Side-chain swaps in a nanobody against an ABC transporter domain-containing protein

The target was an ABC transporter domain-containing protein: MIKLQNVSKIYQLGEDKVEAVNKVSLHIKAGEYCGILGSSGSGKSTLMYLIGLLDRPSSGKIIINGDDVSKLSDVELSKVRNHKIGFVFQSFNLISRFTVLENVLMPTKYTKGKLDFDVHKKAEELLKKFGIYERRNFFPNKISGGQQQRVAIARALIMNPSVIIADEPTGNLDTKTGNEIIKLLESLNKELGVTVIIVTHEKDIADRTNRRIYMKLYTGTV

The starting nanobody, numbered sequentially along its chain, was: EVQLVESGGRLVRTGGSLRLSCAASGYTIPIPLSGWFRQAPGKEREVVAAILYAGDPKWYADSVKGRFTISRDNAKNTVYLQMNSLKPEDTAVYYCARNDRPRSTKLGESEFDYWGQGTQVTVSS

Structure prediction before any mutation:
């Protein structure tokens, strides 16, 4: 599914040079439920960016479904990301001027050409499955944080991605609501076979995954 | 559409402290570079601090190094500038800025795509 081969990432910020990831090799198989665990997020955030195709490696290769994506143009990489990767973020990142339904549909607006499914029907099915269909015409400021995260998960799923990457998905939620979100992500993996990667600093959340990747040491593990 | 809203600018005495906040909304993918700029009366806008989202590397202008600290709170989608040991020379309008081009780490004003409205900081003697 996702393979990193000797991947390094070096940032130059002004005159400072920081090696955030140094020669990392890893393989995430289809249907895995895994966690990336680390302190402060310097190494784990960089690794998430690379796996999520939000940034390119400085050296090494990233292979998605057998294809080396390291040589794609920015436009091509953005298309792969939009089709193959769904994101769930701690701060939800919903567009406030869009309704719940419009937020879920947003990734379909960036696709040119035909999709092989009815996007509106799928969006409504996801919203029904996640218990938020009756609020589909609400704006994000009219729904709870737990409901906003369910909308973000629905948005992450609309394009039938190969993987969901959830970055601190419960950090903005109380414990009870956070547990419901983690159970939802677990069910997507267990019942639907979706590959799920949870990026977290919380050991108890990481321990719920089937496989853990530990990050430390580069750019100051704090 | 990305929106940045600064807050926290006010009048403080020399030697005082102040924390600026920059709340971001309207984006669905993390922005890799955030920065704080300032513009004093009659001067060009200058970068004072920057932070990368991934890896948390930080940069400071020499004029503020050791006194200012940039940080972020991903739960609130907010970047902060903690300003300590303030001097009258720190009087300026402070702007936050973000770059949505993930491969740019240059710190020039033209390298940032989104800007807040600015918040006034005044340091009195």
């Amino acid at each position: 599914m996702i393979k990193l081969q000797n991947v390094s990432k070096i940032y130059q910020l002004g005159e400072d040079k920081v090696e955030a990831v140094n020669k990392v090799s890893l393989h995430i198989k289809a249907g895995e439920y895994c966690g990336i665990l680390g302190s402060s997020g310097s190494g784990k955030s960089t690794l998430m960016y690379l796996i999520g195709l939000l940034d390119r490696p400085s050296s090494g290769k990233i292979i998605i479904n057998g294809d080396d994506v390291s040589k794609l143009s920015d436009v091509e990489l953005s298309k792969v990301r939009n089709h193959k990767i769904g994101f769930v973020f701690q701060s939800f990142n919903l567009i406030s001027r869009f309704t719940v339904l419009e937020n879920v549909l947003m990734p379909t607006k960036y696709t040119k050409g035909k999709l092989d499914f009815d996007v509106h029907k799928k969006a409504e099915e996801l919203l029904k499955k996640f218990g938020i269909y009756e609020r589909r015409n609400f704006f994000p400021n009219k729904i709870s944080g737990g409901q906003q995260q369910r909308v973000a998960i629905a948005r992450a799923l609309i394009m039938n991605p190969s993987v969901i990457i959830a970055d601190e998905p419960t950090g903005n939620l109380d414990t009870k609501t956070g547990n419901e979100i983690i159970k939802l992500l677990e069910s997507l993996n267990k019942e639907l076979g979706v590959t799920v990667i949870i990026v977290t600093h919380e050991k108890d959340i990481a321990d719920r995954t089937n496989r853990r990747i530990y990050m430390k040491l580069y750019t100051g593990t704090v | 559409e990305v929106q940045l809203v600064e807050s926290g600018g006010r009048l403080v005495r020399t030697g005082g402290s102040l924390r600026l906040s920059c709340a971001a909304s309207g984006y669905t993918i993390p922005i890799p570079l955030s920065g704080w700029f300032r513009q004093a009366p009659g001067k060009e806008r200058e970068v004072v601090a920057a932070i990368l989202y991934a890896g948390d590397p930080k940069w400071y202008a020499d004029s503020v190094k050791g006194r200012f600290t940039i940080s972020r709170d991903n739960a609130k989608n907010t970047v902060y500038l903690q300003m300590n040991s303030l001097k009258p020379e720190d009087t300026a309008v402070y702007y936050c800025a973000r770059n949505d081009r993930p491969r740019s780490t240059k710190l020039g004003e033209s390298e940032f795509d989104y800007w807040g409205q600015g918040t006034q900081v005044t340091v009195s003697s």

All structures and outcomes here were computed predictions, and none was tested by experiment.

The first step swapped I to D at binder position 29 and R to E at 103. I29, in CDR1, had rested against target L54, while R103, in CDR3, lay along target R56 and formed a salt bridge with target D74. The result was expected to be a weaker binder than the start, which remained the incumbent, or best design so far. Its placement was too uncertain to read contacts from. Charging a hydrophobic contact or facing D74 with another acid could each have hurt.

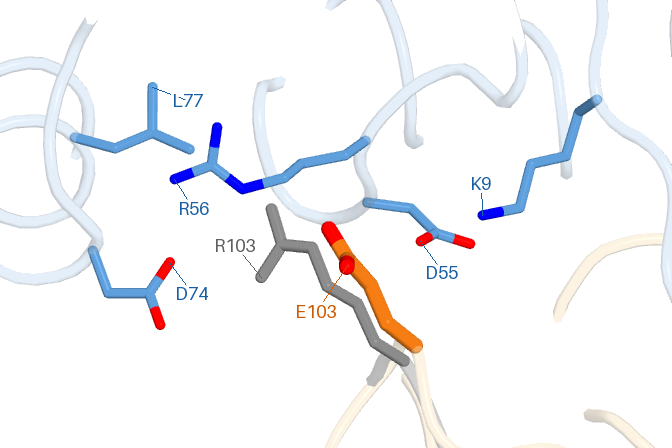
R to E at 103, with the old side chain gray, the new one orange, and target residues including R56 and D74 blue. The close-ups each come from a single predicted structure, whose polar contacts are dashed; a bond that most other predictions lack is treated as absent in the text.

Step two swapped I to T at 31, A to N at 50 and T to S at 105. I31 had grazed target Y49, A50 had no steady partner, and T105 hydrogen-bonded to the backbone of target Q12. A weaker binder was predicted, and the swaps were dropped. No reliable pose emerged, and since serine keeps a hydroxyl, a lost hydrogen bond could not be assumed.

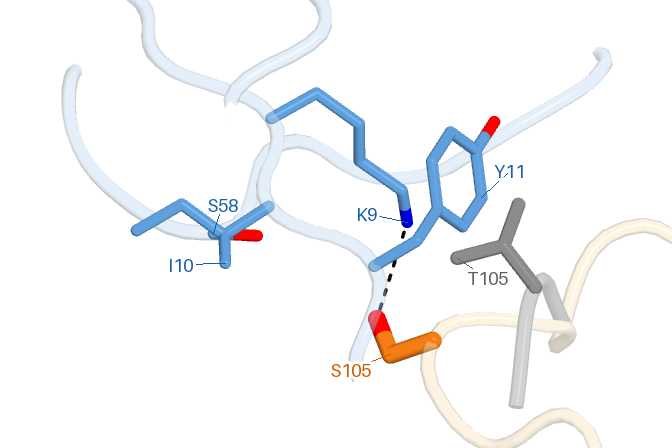
T to S at 105 near target I10 and Y11, with the old binder laid onto the new pose.

Step three swapped K to V at 58, which had brushed target L13, and T to Q at 105, the partner of target Q12. This design was also expected to bind more weakly and was set aside. Its contacts were uncertain, though glutamine may have been too long to reproduce threonine's hydrogen bond.

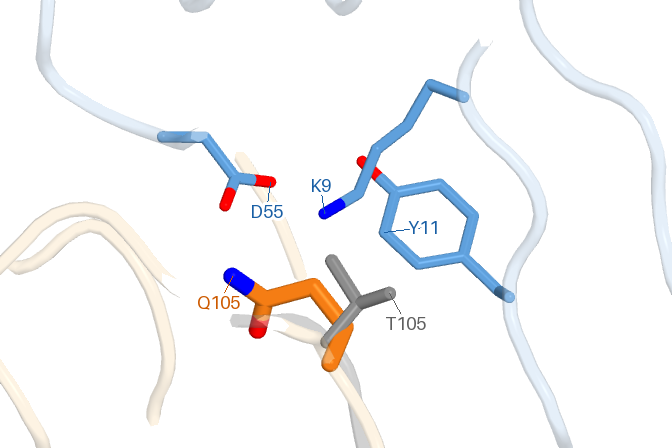
T to Q at 105 near target K9, Y11 and D55, with the old binder overlaid on the new pose.

Step four swapped Y to P at 27 and I to V at 29, which had lightly met target N93 and leaned on target L54, respectively. The prediction was a weaker binder, so the start stayed. The pose was unresolved. Proline might have distorted CDR1, or the shorter valine might have fallen short of L54.

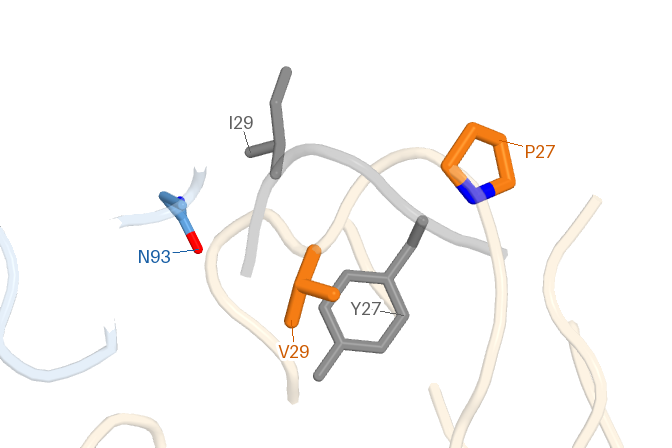
Y to P at 27 and I to V at 29 near target N93, with the old binder overlaid on the new pose.

Step five swapped P to A at 30 and R to H at 103. P30 had sat against target Y49 and F89, and R103 against target R56 and D74. Expected binding was about unchanged, and the incumbent stood. A30 only grazed target L54, H103 made a backbone hydrogen bond to target D55, and binder I29 gained contact with target F87. These gains may have offset the lost aromatic contacts and salt bridge.

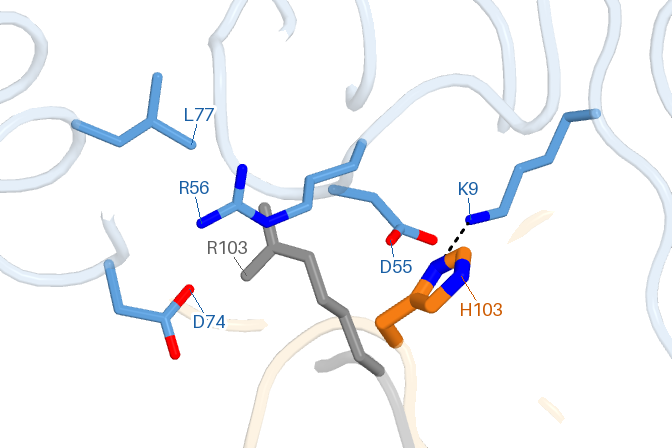
R to H at 103 near target D55, R56 and D74.

Step six swapped P to M at 32, A to Y at 54 and T to S at 105. P32 had skimmed target Y49, A54 in CDR2 lay against target T46, and T105 bonded to target Q12. The variant was expected to be a far weaker binder and was discarded. It could not be placed reliably. Tyrosine may have been too bulky for alanine's spot, though that swap was not isolated.

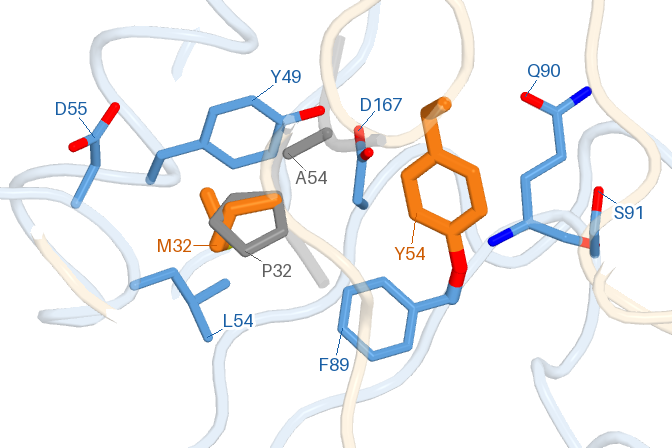
A to Y at 54 and P to M at 32 near target Y49 and F89, with the old binder overlaid on the new pose.

Step seven swapped I to F at 31, which had grazed target Y49, and P to L at 57, which had rested on target V18. This design was expected to be a stronger binder and became the incumbent. L57 reached both L13 and V18 of the target, while F31 had no steady partner and binder Y53 stopped resting on target Y49. Leucine's wider hydrophobic coverage was a plausible cause, although F31 could have helped shape its loop.

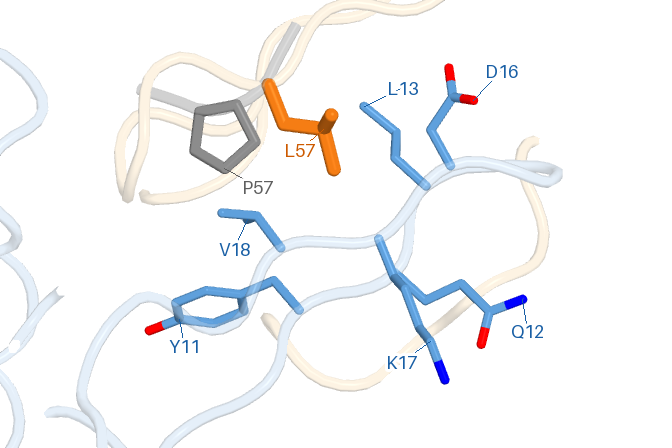
P to L at 57 near target Y11, L13 and V18.

Step eight swapped L to R at 57 and T to I at 105. L57 had covered target L13 and V18, and T105 now lay against target Q12. A much weaker binder was predicted, and neither swap was kept. There was no trustworthy pose, but a charge on that hydrophobic patch, or the loss of threonine's hydroxyl, could have been costly.

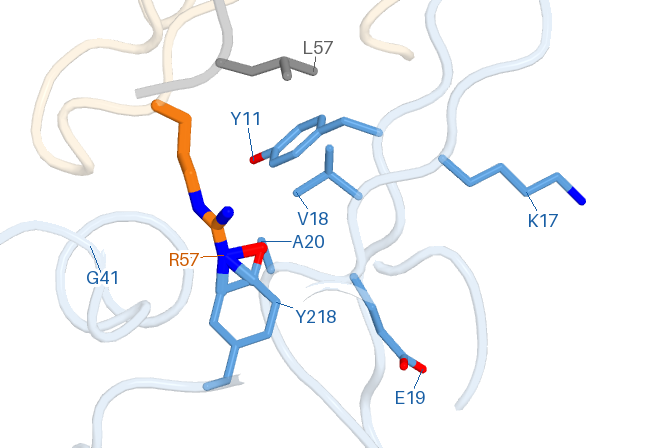
L to R at 57 near target Y11, K17 and V18.

Step nine swapped G to P at 26, F to D at 31 and R to K at 103. G26 had slight contact with target I95, R103 had slight contact with target D55, and F31 had none that lasted. The incumbent held, as the variant was expected to bind far more weakly. Its pose was uncertain, and such faint original contacts did not explain the loss.

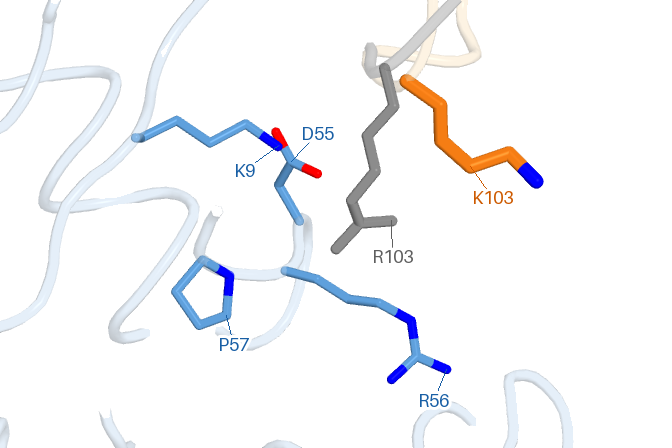
R to K at 103 near target K9, D55 and R56.

Step ten swapped P to F at 32, G to S at 55 and P to R at 102. P32 had leaned on target Y49, G55 had brushed target T46, and P102 had met target Y11 and D55. Predicted to be a stronger binder, this design took over as incumbent. F32 lay against target D55 and S55 against target Y11, while R102 just reached target D74. Backbone hydrogen bonds appeared from binder F31 to target Y49 and from binder A54 to target T46. Meanwhile, binder T28, D56 and L57 lost contact with target M106, S40 and V18, respectively. The loops had probably settled into a better fit, for which no single swap could be credited.

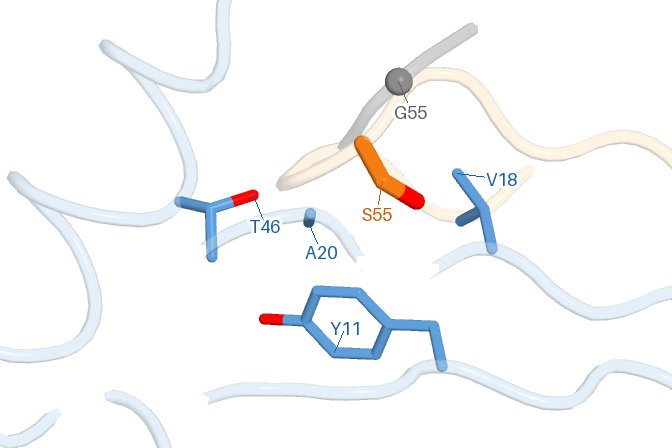
G to S at 55 near target Y11, V18 and T46.

Step eleven swapped F to Y at 32, which had rested on target D55, and K to T at 58, which had skimmed target L13 and D16. The result was expected to be a stronger binder, and both swaps were carried forward. Y32 touched target Y49 and D55 and hydrogen-bonded to the latter, while binder Y27 gained a backbone hydrogen bond to target N93. T58 stayed as peripheral as lysine had been. Tyrosine's hydroxyl, a good partner for aspartate, was therefore the likelier contributor, though it was not tested alone.

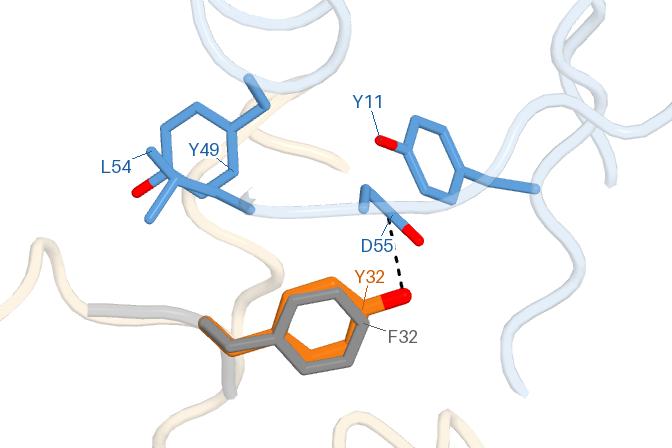
F to Y at 32 near target Y49, L54 and D55.

Step twelve swapped P to S at 30 and R to I at 102. P30 had nestled among target Y49, L54, F87 and F89, whereas R102 only grazed target D74. A far weaker binder was expected, leaving the incumbent in place. New contacts could not be assigned, but a polar, more flexible serine plausibly suited that hydrophobic cluster poorly.

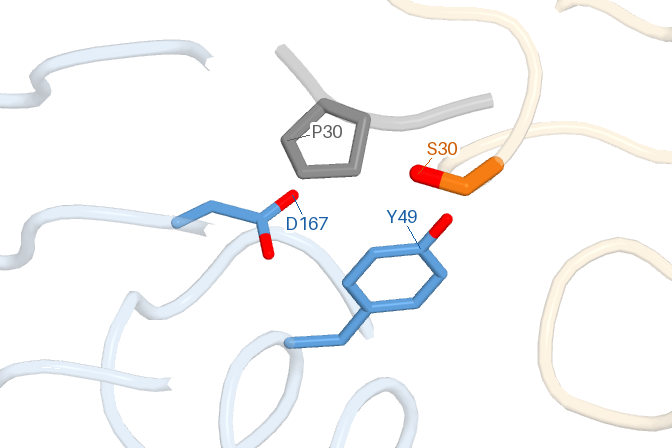
P to S at 30 near target Y49 and D167, with the old binder overlaid on the new pose.

Step thirteen swapped P to V at 30, in that same cluster, and A to S at 54. A54 had fitted against target Y11 and Y49 while its backbone bonded to target T46. This variant too was predicted to bind much more weakly and was dropped. It had no dependable pose. Valine is hydrophobic but lacks proline's backbone constraint, and serine adds polarity beside aromatic rings, so either might have been responsible.

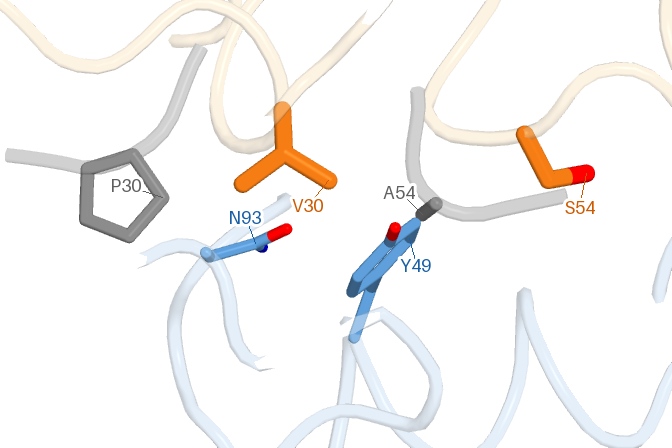
A to S at 54 and P to V at 30 near target Y49 and N93, with the old binder overlaid on the new pose.

Step fourteen swapped P to A at 30, Y to F at 32 and S to G at 55. P30 had occupied the hydrophobic cluster, Y32 had engaged target Y49 and D55, and S55 had met target Y11. The design was expected to be a far weaker binder and was not kept. Its contacts were unresolved. Alanine at 30 had been tolerated in step five, so either proline mattered more in the newer fit or undoing the swaps at 32 and 55 did the damage.

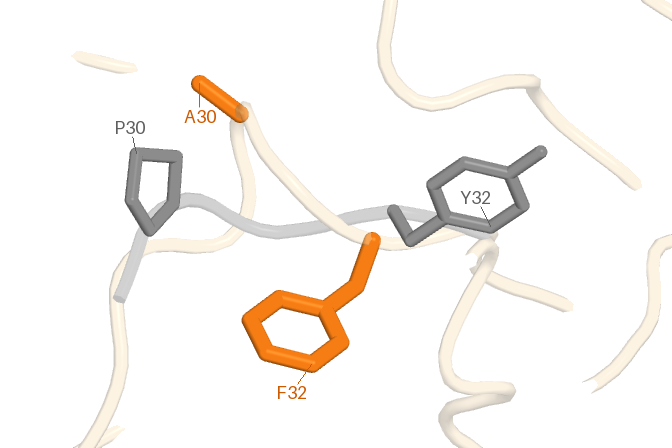
P to A at 30 and Y to F at 32, with the old binder overlaid on the new pose.

The best design overall came from step eleven and was expected to be a far stronger binder than the start. It had acquired F31, Y32, S55, L57, T58 and R102: EVQLVESGGRLVRTGGSLRLSCAASGYTIPFYLSGWFRQAPGKEREVVAAILYASDLTWYADSVKGRFTISRDNAKNTVYLQMNSLKPEDTAVYYCARNDRRRSTKLGESEFDYWGQGTQVTVSS

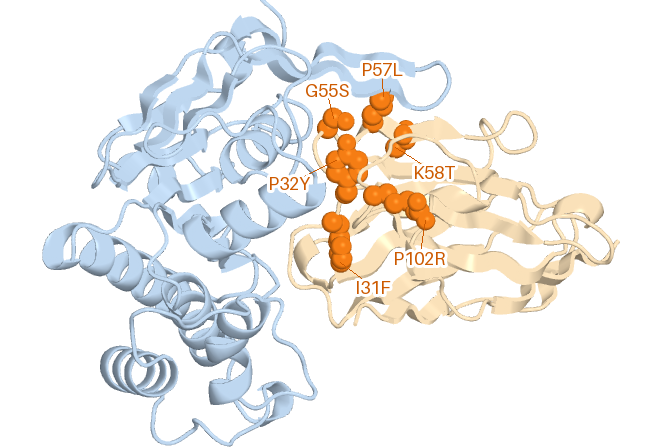
The final complex, with the target pale blue, the binder pale orange and side chains that differ from the start as orange spheres.

In CDR1, the predictions favored hydrophobic I29 and P30 against the target's Y49, L54, F87 and F89 cluster, with an aromatic hydrogen-bond donor at 32 for target D55. In CDR2, they favored a small alanine at 54 with its backbone bonded to target T46, serine at 55 beside target Y11, and leucine at 57 over target Y11 and L13. Binder L33, L52, W59 and L107 also covered those two residues but were never varied. In CDR3, they favored keeping T105 by the backbone of target Q12. Designs with a charge at 29, 31 or 57, proline at 26 or 27, or a replacement at 54 or 105 were predicted to bind more weakly, as were those that removed P30 from the best design. Because swaps always came in groups, these were likely things to avoid rather than isolated causes.